The starting design is a nanobody directed at an Hpt domain-containing protein from Vibrio.

Target: PADMQHHMATVYLETMTEDLEALKAHLHEPKHLLQTVHKIKGGLAQIGLERIHQSALLTEQLGRSDSPLYQTALERLITDLELSVNDVHHWVTQHT

Starting nanobody: EVQLVESGGGLVQAGGSLRLSCVASGITISGRVMAWYRQPPGNERDWVATIIRDSTDYADSVKGRFTVSRDNAKNTLYLQMNSLEPEDTATYYCWDFRNRIWGQGTLVTVSS

Structure prediction before any mutation:
């Protein structure tokens, strides 16, 4: 129902904003971000943002394997998350 | 019981400034998604600004002129309004997204 969607969107905004701050603040030490990426992956699955969830899954896999692509994947994930926060924020402002 | 109480509205001339306050009780506003909306006379409520933790966003019509902030110690949300224009005339409301509750509003009238 609309009330449950609104609640989930509000919680997403609150929690994802915190996780984004952590990702950005610690990009210089990306190996320390694996727990944060794992947490973000779970949150994306809960709200049903499948495309970004797959991006987080790939990012986690690259980090665990020490891939040279890990940093690039983190940066793309940050961009996707920022866009999603903006989209979710727009939605909640229209559904009071 | 959750309550939001807005204050600080009044009559101001174009170009002037006002700071609105929204005191919350029954909730702790720290980290919450809170917003300001406004309702111009005879119109629907329009979104003005949102704060999520330390992140803020603004409607295009107020960007650069309005600043939302909060004082967690006072459990109070603020809206600093600068360079006011007659089109800013409205009743201003704070909004708690979690509880979906409005305050009573505070009227801002901007004269030319």

Residues are numbered sequentially along each chain, without an antibody numbering scheme. All structures and binding outcomes here come from computation, not measurement.

The binder sits on a mostly helical surface. Its CDR1 residue Val33 rests on target Thr10, Leu13 and Glu14, while CDR2 spans target Leu13, Thr17, Glu18, Glu21 and His89. CDR3 reaches target Asp3, His6, Thr10, Glu14, Val92 and Thr93, and framework residues Tyr37, Trp47 and Trp102 cover the target's C-terminal end. Each design makes swaps in the template, the best binder so far, and is compared with it.

## Design 1

Does valine in place of CDR2's Ile52 tend to improve or spoil binding?

Result: It is predicted to spoil it badly. Ile52 lies against target Leu13 and Thr17, but with valine no reliable binding mode emerges. The extra carbon may be needed to fill this hydrophobic contact.

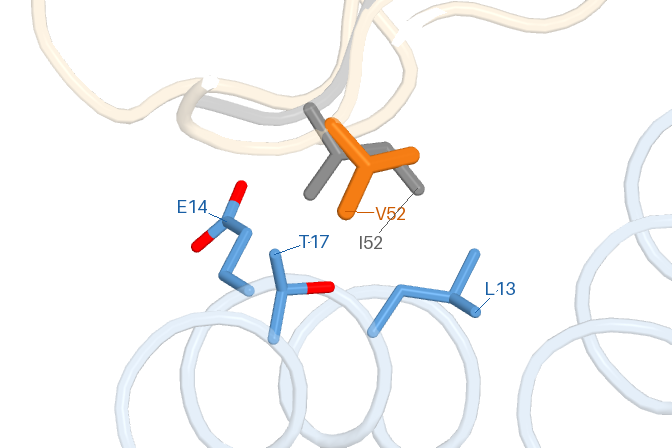
Valine at 52, overlaid on the template's pose near target Leu13, Glu14 and Thr17, with the old side chain gray, the new orange and the target blue. Throughout, dashed lines are the polar contacts of just the one model drawn; the description keeps to bonds found in a majority of the models.

## Design 2

Is valine in place of CDR3's Phe97 a favourable change?

Result: No, it is predicted to be unfavourable. The ring touches target His6, Thr10, Val92 and Thr93, whereas valine reaches only Thr10. Binder Val33 also leaves Thr10, and binder Arg53 loses its salt bridge to target Glu21, suggesting a wider disturbance.

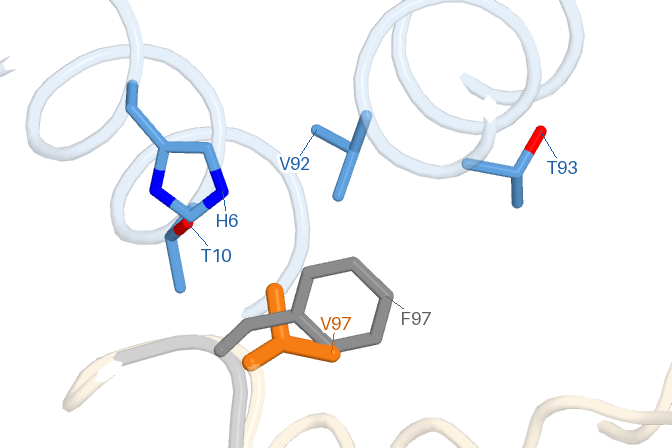
Valine at 97 with target His6, Thr10, Val92 and Thr93.

## Design 3

With proline in place of Arg53, arginine in place of Ser55 and phenylalanine in place of Asp57, would the binder lose grip?

Result: No, its predicted grip tightens, and this design becomes the template. Pro53 gives up arginine's salt bridge to target Glu21 but meets Glu14 and makes a backbone hydrogen bond to Thr17. Where serine only grazed Thr17, Arg55 rests on it and pairs with target Glu21 and Glu82, despite nearby Lys24. Phe57, like aspartate, contacts target His89. Binder Val33 loses a backbone hydrogen bond. The credit is collective.

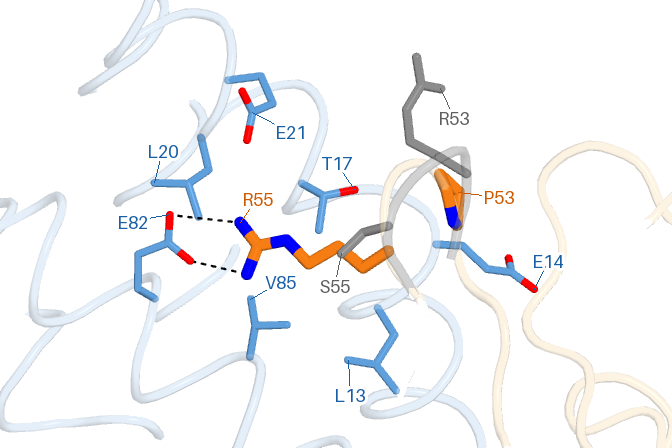
Proline at 53 and arginine at 55 near target Glu14, Thr17, Glu21 and Glu82.

## Design 4

Would alanine in place of Gly31, with tyrosines in place of Arg32 and Arg98, give a firmer hold?

Result: No, the predicted hold is far weaker, with no dependable pose. Gly31 and Arg32 only brush target Glu14, but Arg98 forms a salt bridge with it. Losing that charge is a plausible cause, though not isolated.

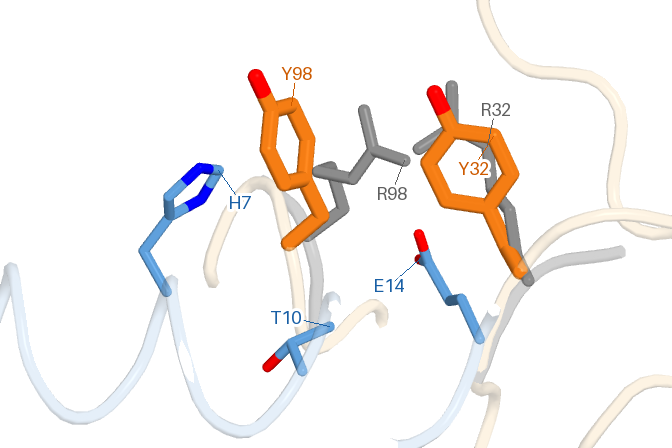
Tyrosines at 32 and 98, overlaid on the template's pose near target His7, Thr10 and Glu14.

## Design 5

Do histidine in place of Thr50, leucine in place of Phe57 and lysine in place of Phe97 improve or spoil binding?

Result: They are predicted to spoil it severely, leaving no convincing pose. Both Thr50, with its hydrogen bond, and Phe57 engage target His89, while lysine brings charge to Phe97's largely uncharged surroundings. Any of these swaps could contribute.

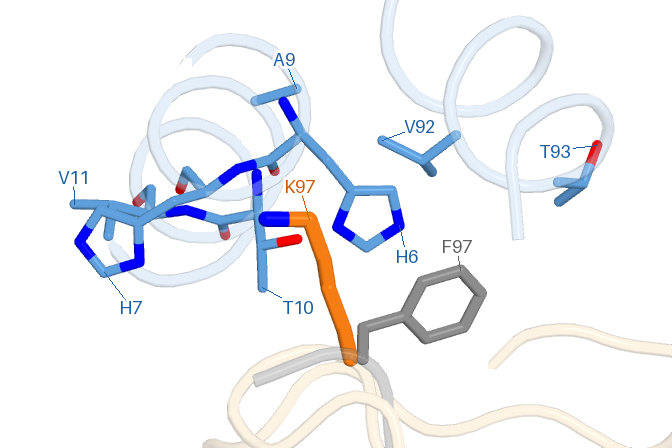
Lysine at 97, overlaid on the template's pose near target His6, Thr10, Val92 and Thr93.

## Design 6

Is leucine in place of Phe57 favourable by itself?

Result: No, it is predicted to be very unfavourable, and the pose becomes uncertain. This swap could therefore account for Design 5. Leucine is hydrophobic too, so the flat ring may be what suits target His89.

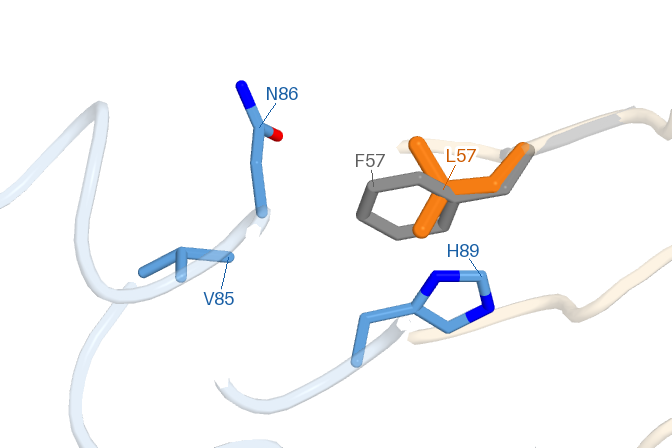
Leucine at 57, overlaid on the template's pose near target Val85, Asn86 and His89.

## Design 7

Would threonine in place of Met34, lysine in place of Phe57 and glutamine in place of Arg100 loosen the grip?

Result: Yes, greatly in the prediction, which finds no settled pose. Met34 has no consistent target contact, but the other swaps remove the ring on target His89 and the charge paired with target Asp3.

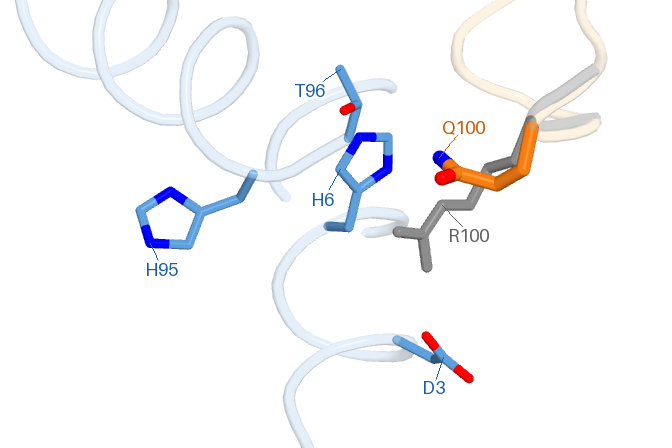
Glutamine at 100, overlaid on the template's pose near target Asp3, His6 and Thr96.

## Design 8

With only lysine in place of Phe57, would the binder hold more firmly?

Result: No, it is predicted to hold far less firmly, again without a trustworthy pose. A flexible, positive side chain seems a poor partner for target His89, and this swap could explain Design 7.

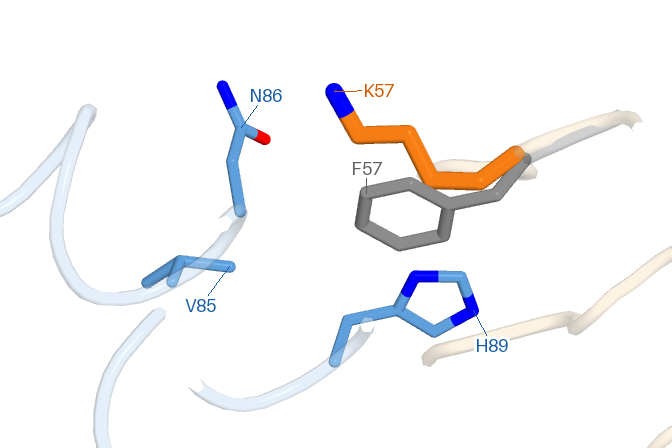
Lysine at 57, overlaid on the template's pose near target Val85, Asn86 and His89.

## Design 9

Does asparagine in place of Arg55 help or hurt binding?

Result: It hurts predicted binding. Arginine's salt bridges to target Glu21 and Glu82 vanish, asparagine finds no lasting partner, and binder Ile52 leaves target Leu13. Reaching these glutamates probably takes both length and positive charge.

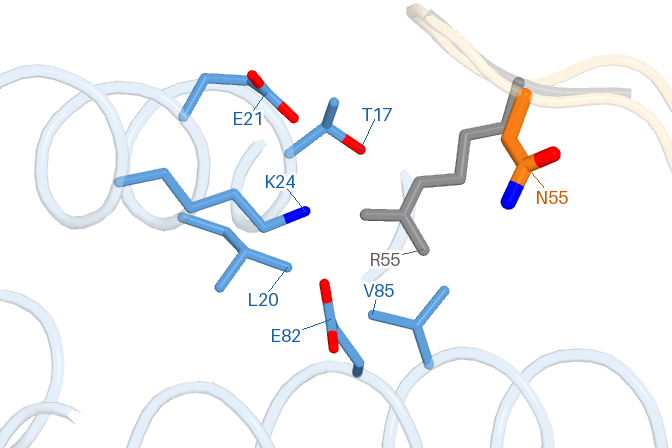
Asparagine at 55 with target Thr17, Glu21, Lys24 and Glu82.

## Design 10

Are leucine in place of Arg55, threonine in place of Phe57 and asparagine in place of Trp95 favourable together?

Result: No, they are predicted to be strongly unfavourable. Leu55 has no salt bridges and merely skims target Thr17 and Val85. Thr57 still meets target His89, without a ring, and Asn95 hardly reaches target Thr96. New contacts elsewhere with target Glu14 and Glu21 apparently cannot compensate.

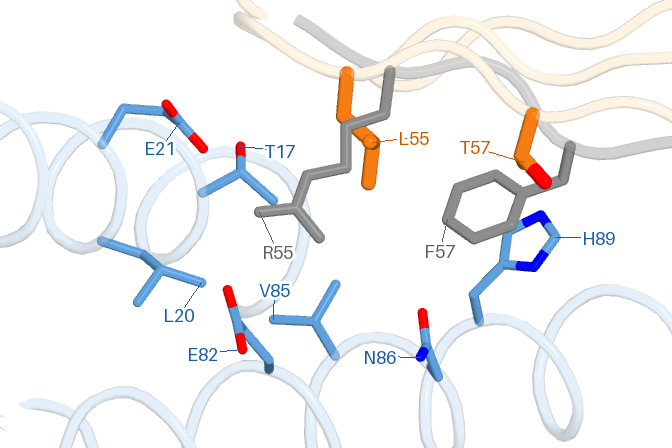
Leucine at 55 and threonine at 57 near target Thr17, Glu21, Glu82 and His89.

## Design 11

If tyrosine alone stood in place of Arg32, would the grip loosen?

Result: Yes, the modelled grip loosens. Tyrosine lies against target Glu14, which arginine only grazed, while binder Arg100 leaves target His6. The contacts give no clear explanation, though losing positive charge near a glutamate may matter.

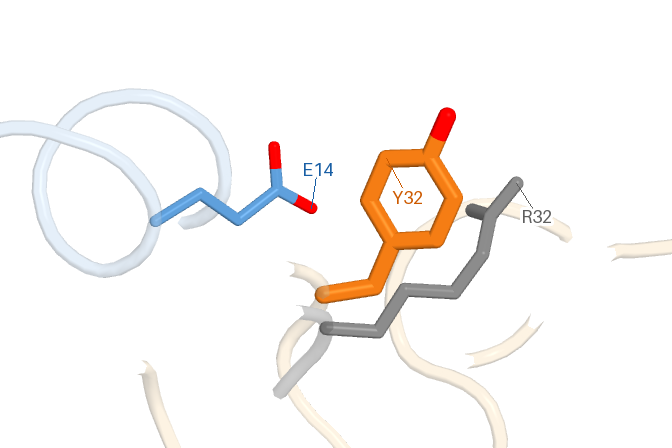
Tyrosine at 32 beside target Glu14.

## Design 12

Would isoleucine in place of Asp54, valine in place of Phe57 and leucine in place of Phe97 give a firmer hold?

Result: No, a much weaker hold is predicted. Ile54 gains packing on target Thr17 and Glu21, and Val57 still touches His89, but Leu97 keeps only target Thr10 and Val92. Binder Tyr37 loses its hydrogen bond to target Thr93. Given Designs 6 and 8, removing the ring at 57 is a likely contributor.

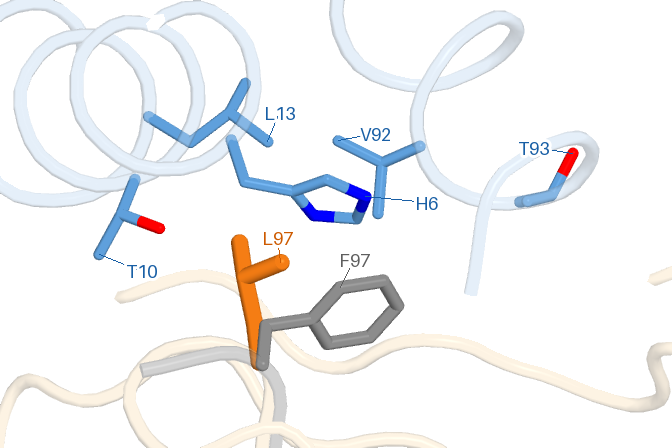
Leucine at 97 with target His6, Thr10, Val92 and Thr93.

## Design 13

Do isoleucine in place of Thr50, phenylalanine in place of Asp54 and lysine in place of Arg98 improve or spoil binding?

Result: They spoil predicted binding badly, and no credible pose remains. Isoleucine cannot make threonine's hydrogen bond to target His89, phenylalanine adds bulk near target Thr17 and Glu21, and lysine has less reach than arginine toward target Glu14. Their effects cannot be separated here.

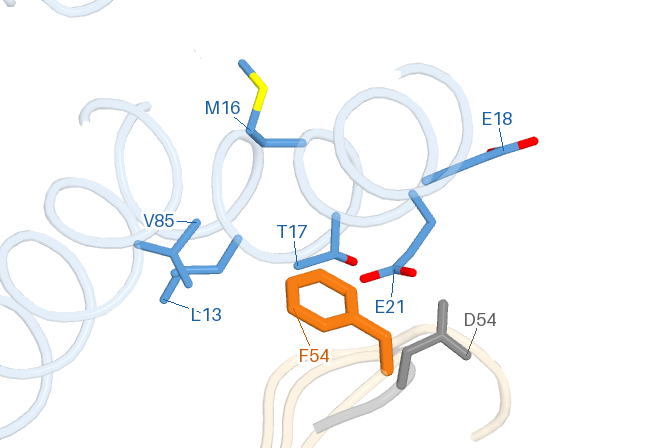
Phenylalanine at 54, overlaid on the template's pose near target Thr17, Glu18 and Glu21.

## Design 14

Is asparagine in place of Trp95 favourable alone?

Result: It is predicted to be about neutral, and the template stays. Asparagine nearly loses tryptophan's contact with target Thr96, but binder Phe97 picks that residue up, perhaps compensating.

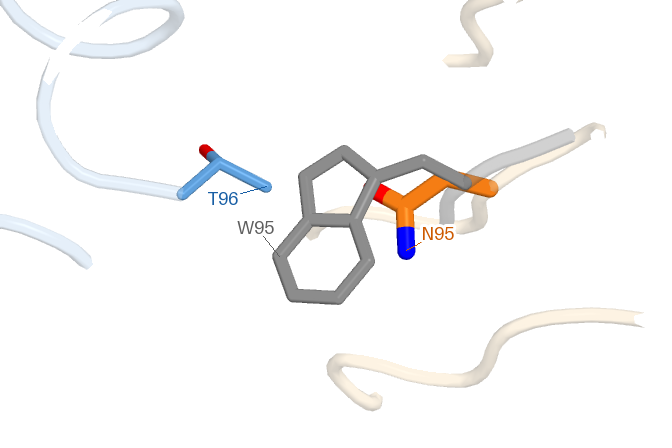
Asparagine at 95 beside target Thr96.

## Design 15

With glycine in place of Phe97, would the binder lose grip?

Result: No, its predicted grip tightens, making this the new template. Glycine gives up the ring's packing and only brushes target His6 and Thr10, but binder Trp95 now reaches target His6 and Val92. Removing the side chain may give tryptophan room, or the loop freedom, that valine in Design 2 does not.

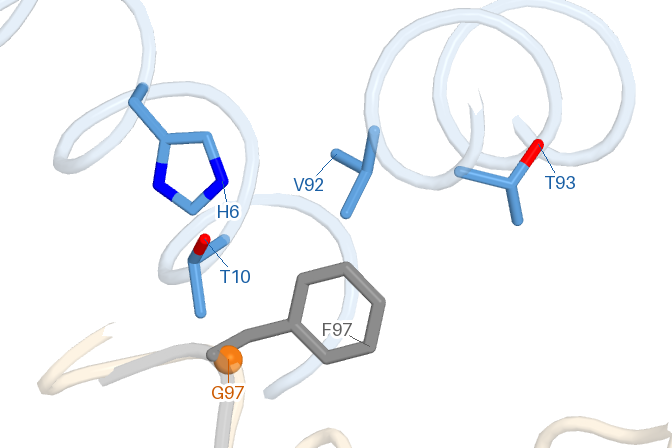
Glycine at 97 with target His6, Thr10, Val92 and Thr93.

## Design 16

Would histidine in place of Arg100 make the hold firmer?

Result: No, the computed hold is weaker. Histidine stays against target His6 but loses the salt bridge to Asp3, probably because it is shorter and mostly uncharged. Binder Tyr37's hydrogen bond to target Thr93 also disappears.

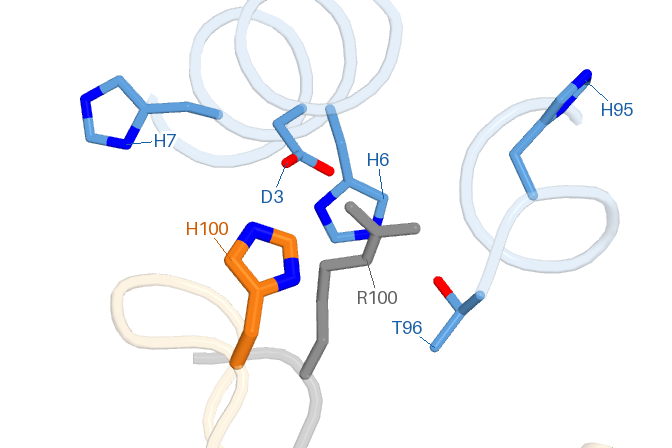
Histidine at 100 with target Asp3, His6 and Thr96.

## Design 17

Does phenylalanine in place of Asp54, by itself, improve or spoil binding?

Result: It improves predicted binding, and the template adopts it. Aspartate scarcely meets target Thr17, Glu18 and Glu21, whereas the ring lies against them all. Removing a negative charge beside glutamates probably helps too. Design 13's other swaps now look more suspect, although its template differed.

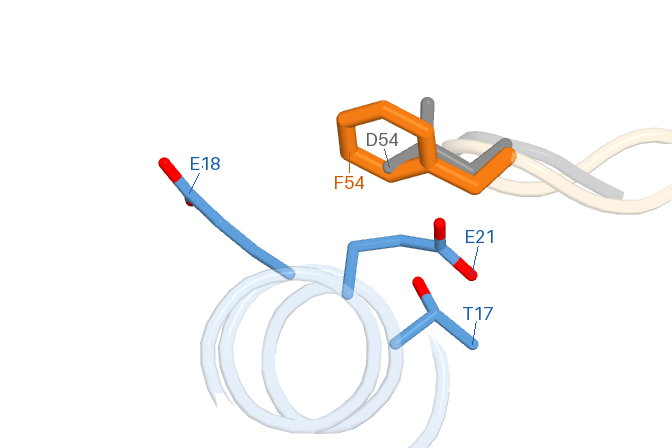
Phenylalanine at 54 with target Thr17, Glu18 and Glu21.

## Design 18

Are threonine in place of Val33, arginine in place of Pro53 and asparagine in place of Arg100 favourable?

Result: No, the combination is predicted to be unfavourable. Thr33 adds a hydrogen bond to target Glu14 but leaves Leu13. Arg53 touches target Thr17 and Glu18 without proline's backbone hydrogen bond, and Asn100 reduces the salt bridge with target Asp3 to a hydrogen bond. The new polar contacts seem not to repay these losses.

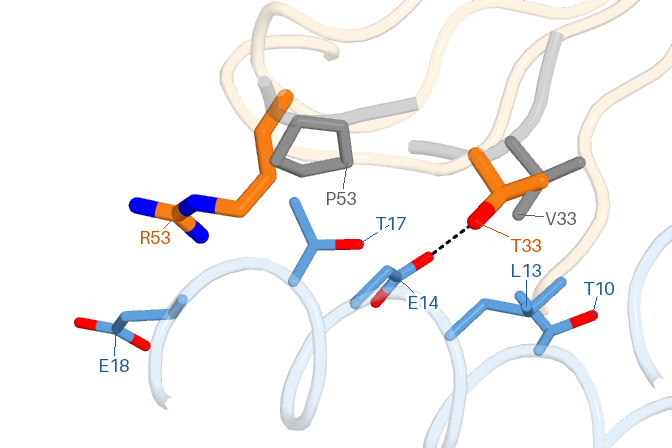
Threonine at 33 and arginine at 53 near target Leu13, Glu14, Thr17 and Glu18.

## Design 19

Would isoleucine in place of Thr50, tyrosine in place of Phe57 and glutamate in place of Arg100 loosen the grip?

Result: Yes, the predicted grip is far looser, with no reliable pose. Isoleucine removes the hydrogen bond to target His89, tyrosine adds a hydroxyl nearby, and glutamate could repel target Asp3. No single swap can be blamed.

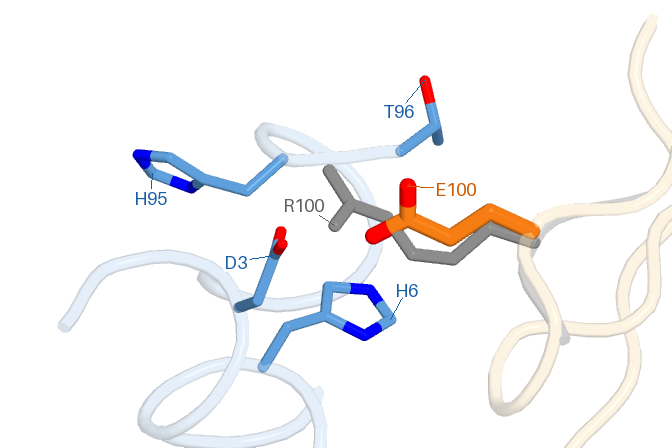
Glutamate at 100, overlaid on the template's pose near target Asp3, His6 and Thr96.

## The final design

Design 17 is the best overall, carrying Pro53, Phe54, Arg55, Phe57 and Gly97. It is predicted to bind far better than the start, with a confidently modelled interface.

Final nanobody: EVQLVESGGGLVQAGGSLRLSCVASGITISGRVMAWYRQPPGNERDWVATIIPFRTFYADSVKGRFTVSRDNAKNTLYLQMNSLEPEDTATYYCWDGRNRIWGQGTLVTVSS

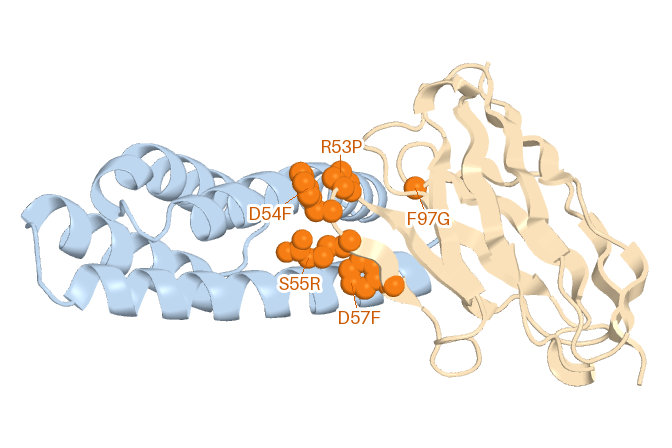
The final complex, with the target pale blue, the binder pale orange and side chains that differ from the start as orange spheres.

## What this target wants

The predictions favour arginines facing the target's acidic residues: binder Arg55 for Glu21 and Glu82, Arg100 for Asp3 and, on less direct evidence, Arg98 for Glu14. Shorter or uncharged replacements are best avoided.

They also favour well-shaped packing: binder Ile52 on target Leu13, Phe54 across Thr17, Glu18 and Glu21, and Phe57 on His89. Valine at 52 and leucine or lysine at 57 are heavily disfavoured. At binder position 97, glycine is preferred and valine disfavoured, apparently because glycine lets Trp95 reach target His6 and Val92.

Binder Val33, Thr50 and Pro53 are worth retaining, though they are only ever swapped in combinations. Binder Tyr37, Trp47 and Trp102 complete the modelled interface but remain untested.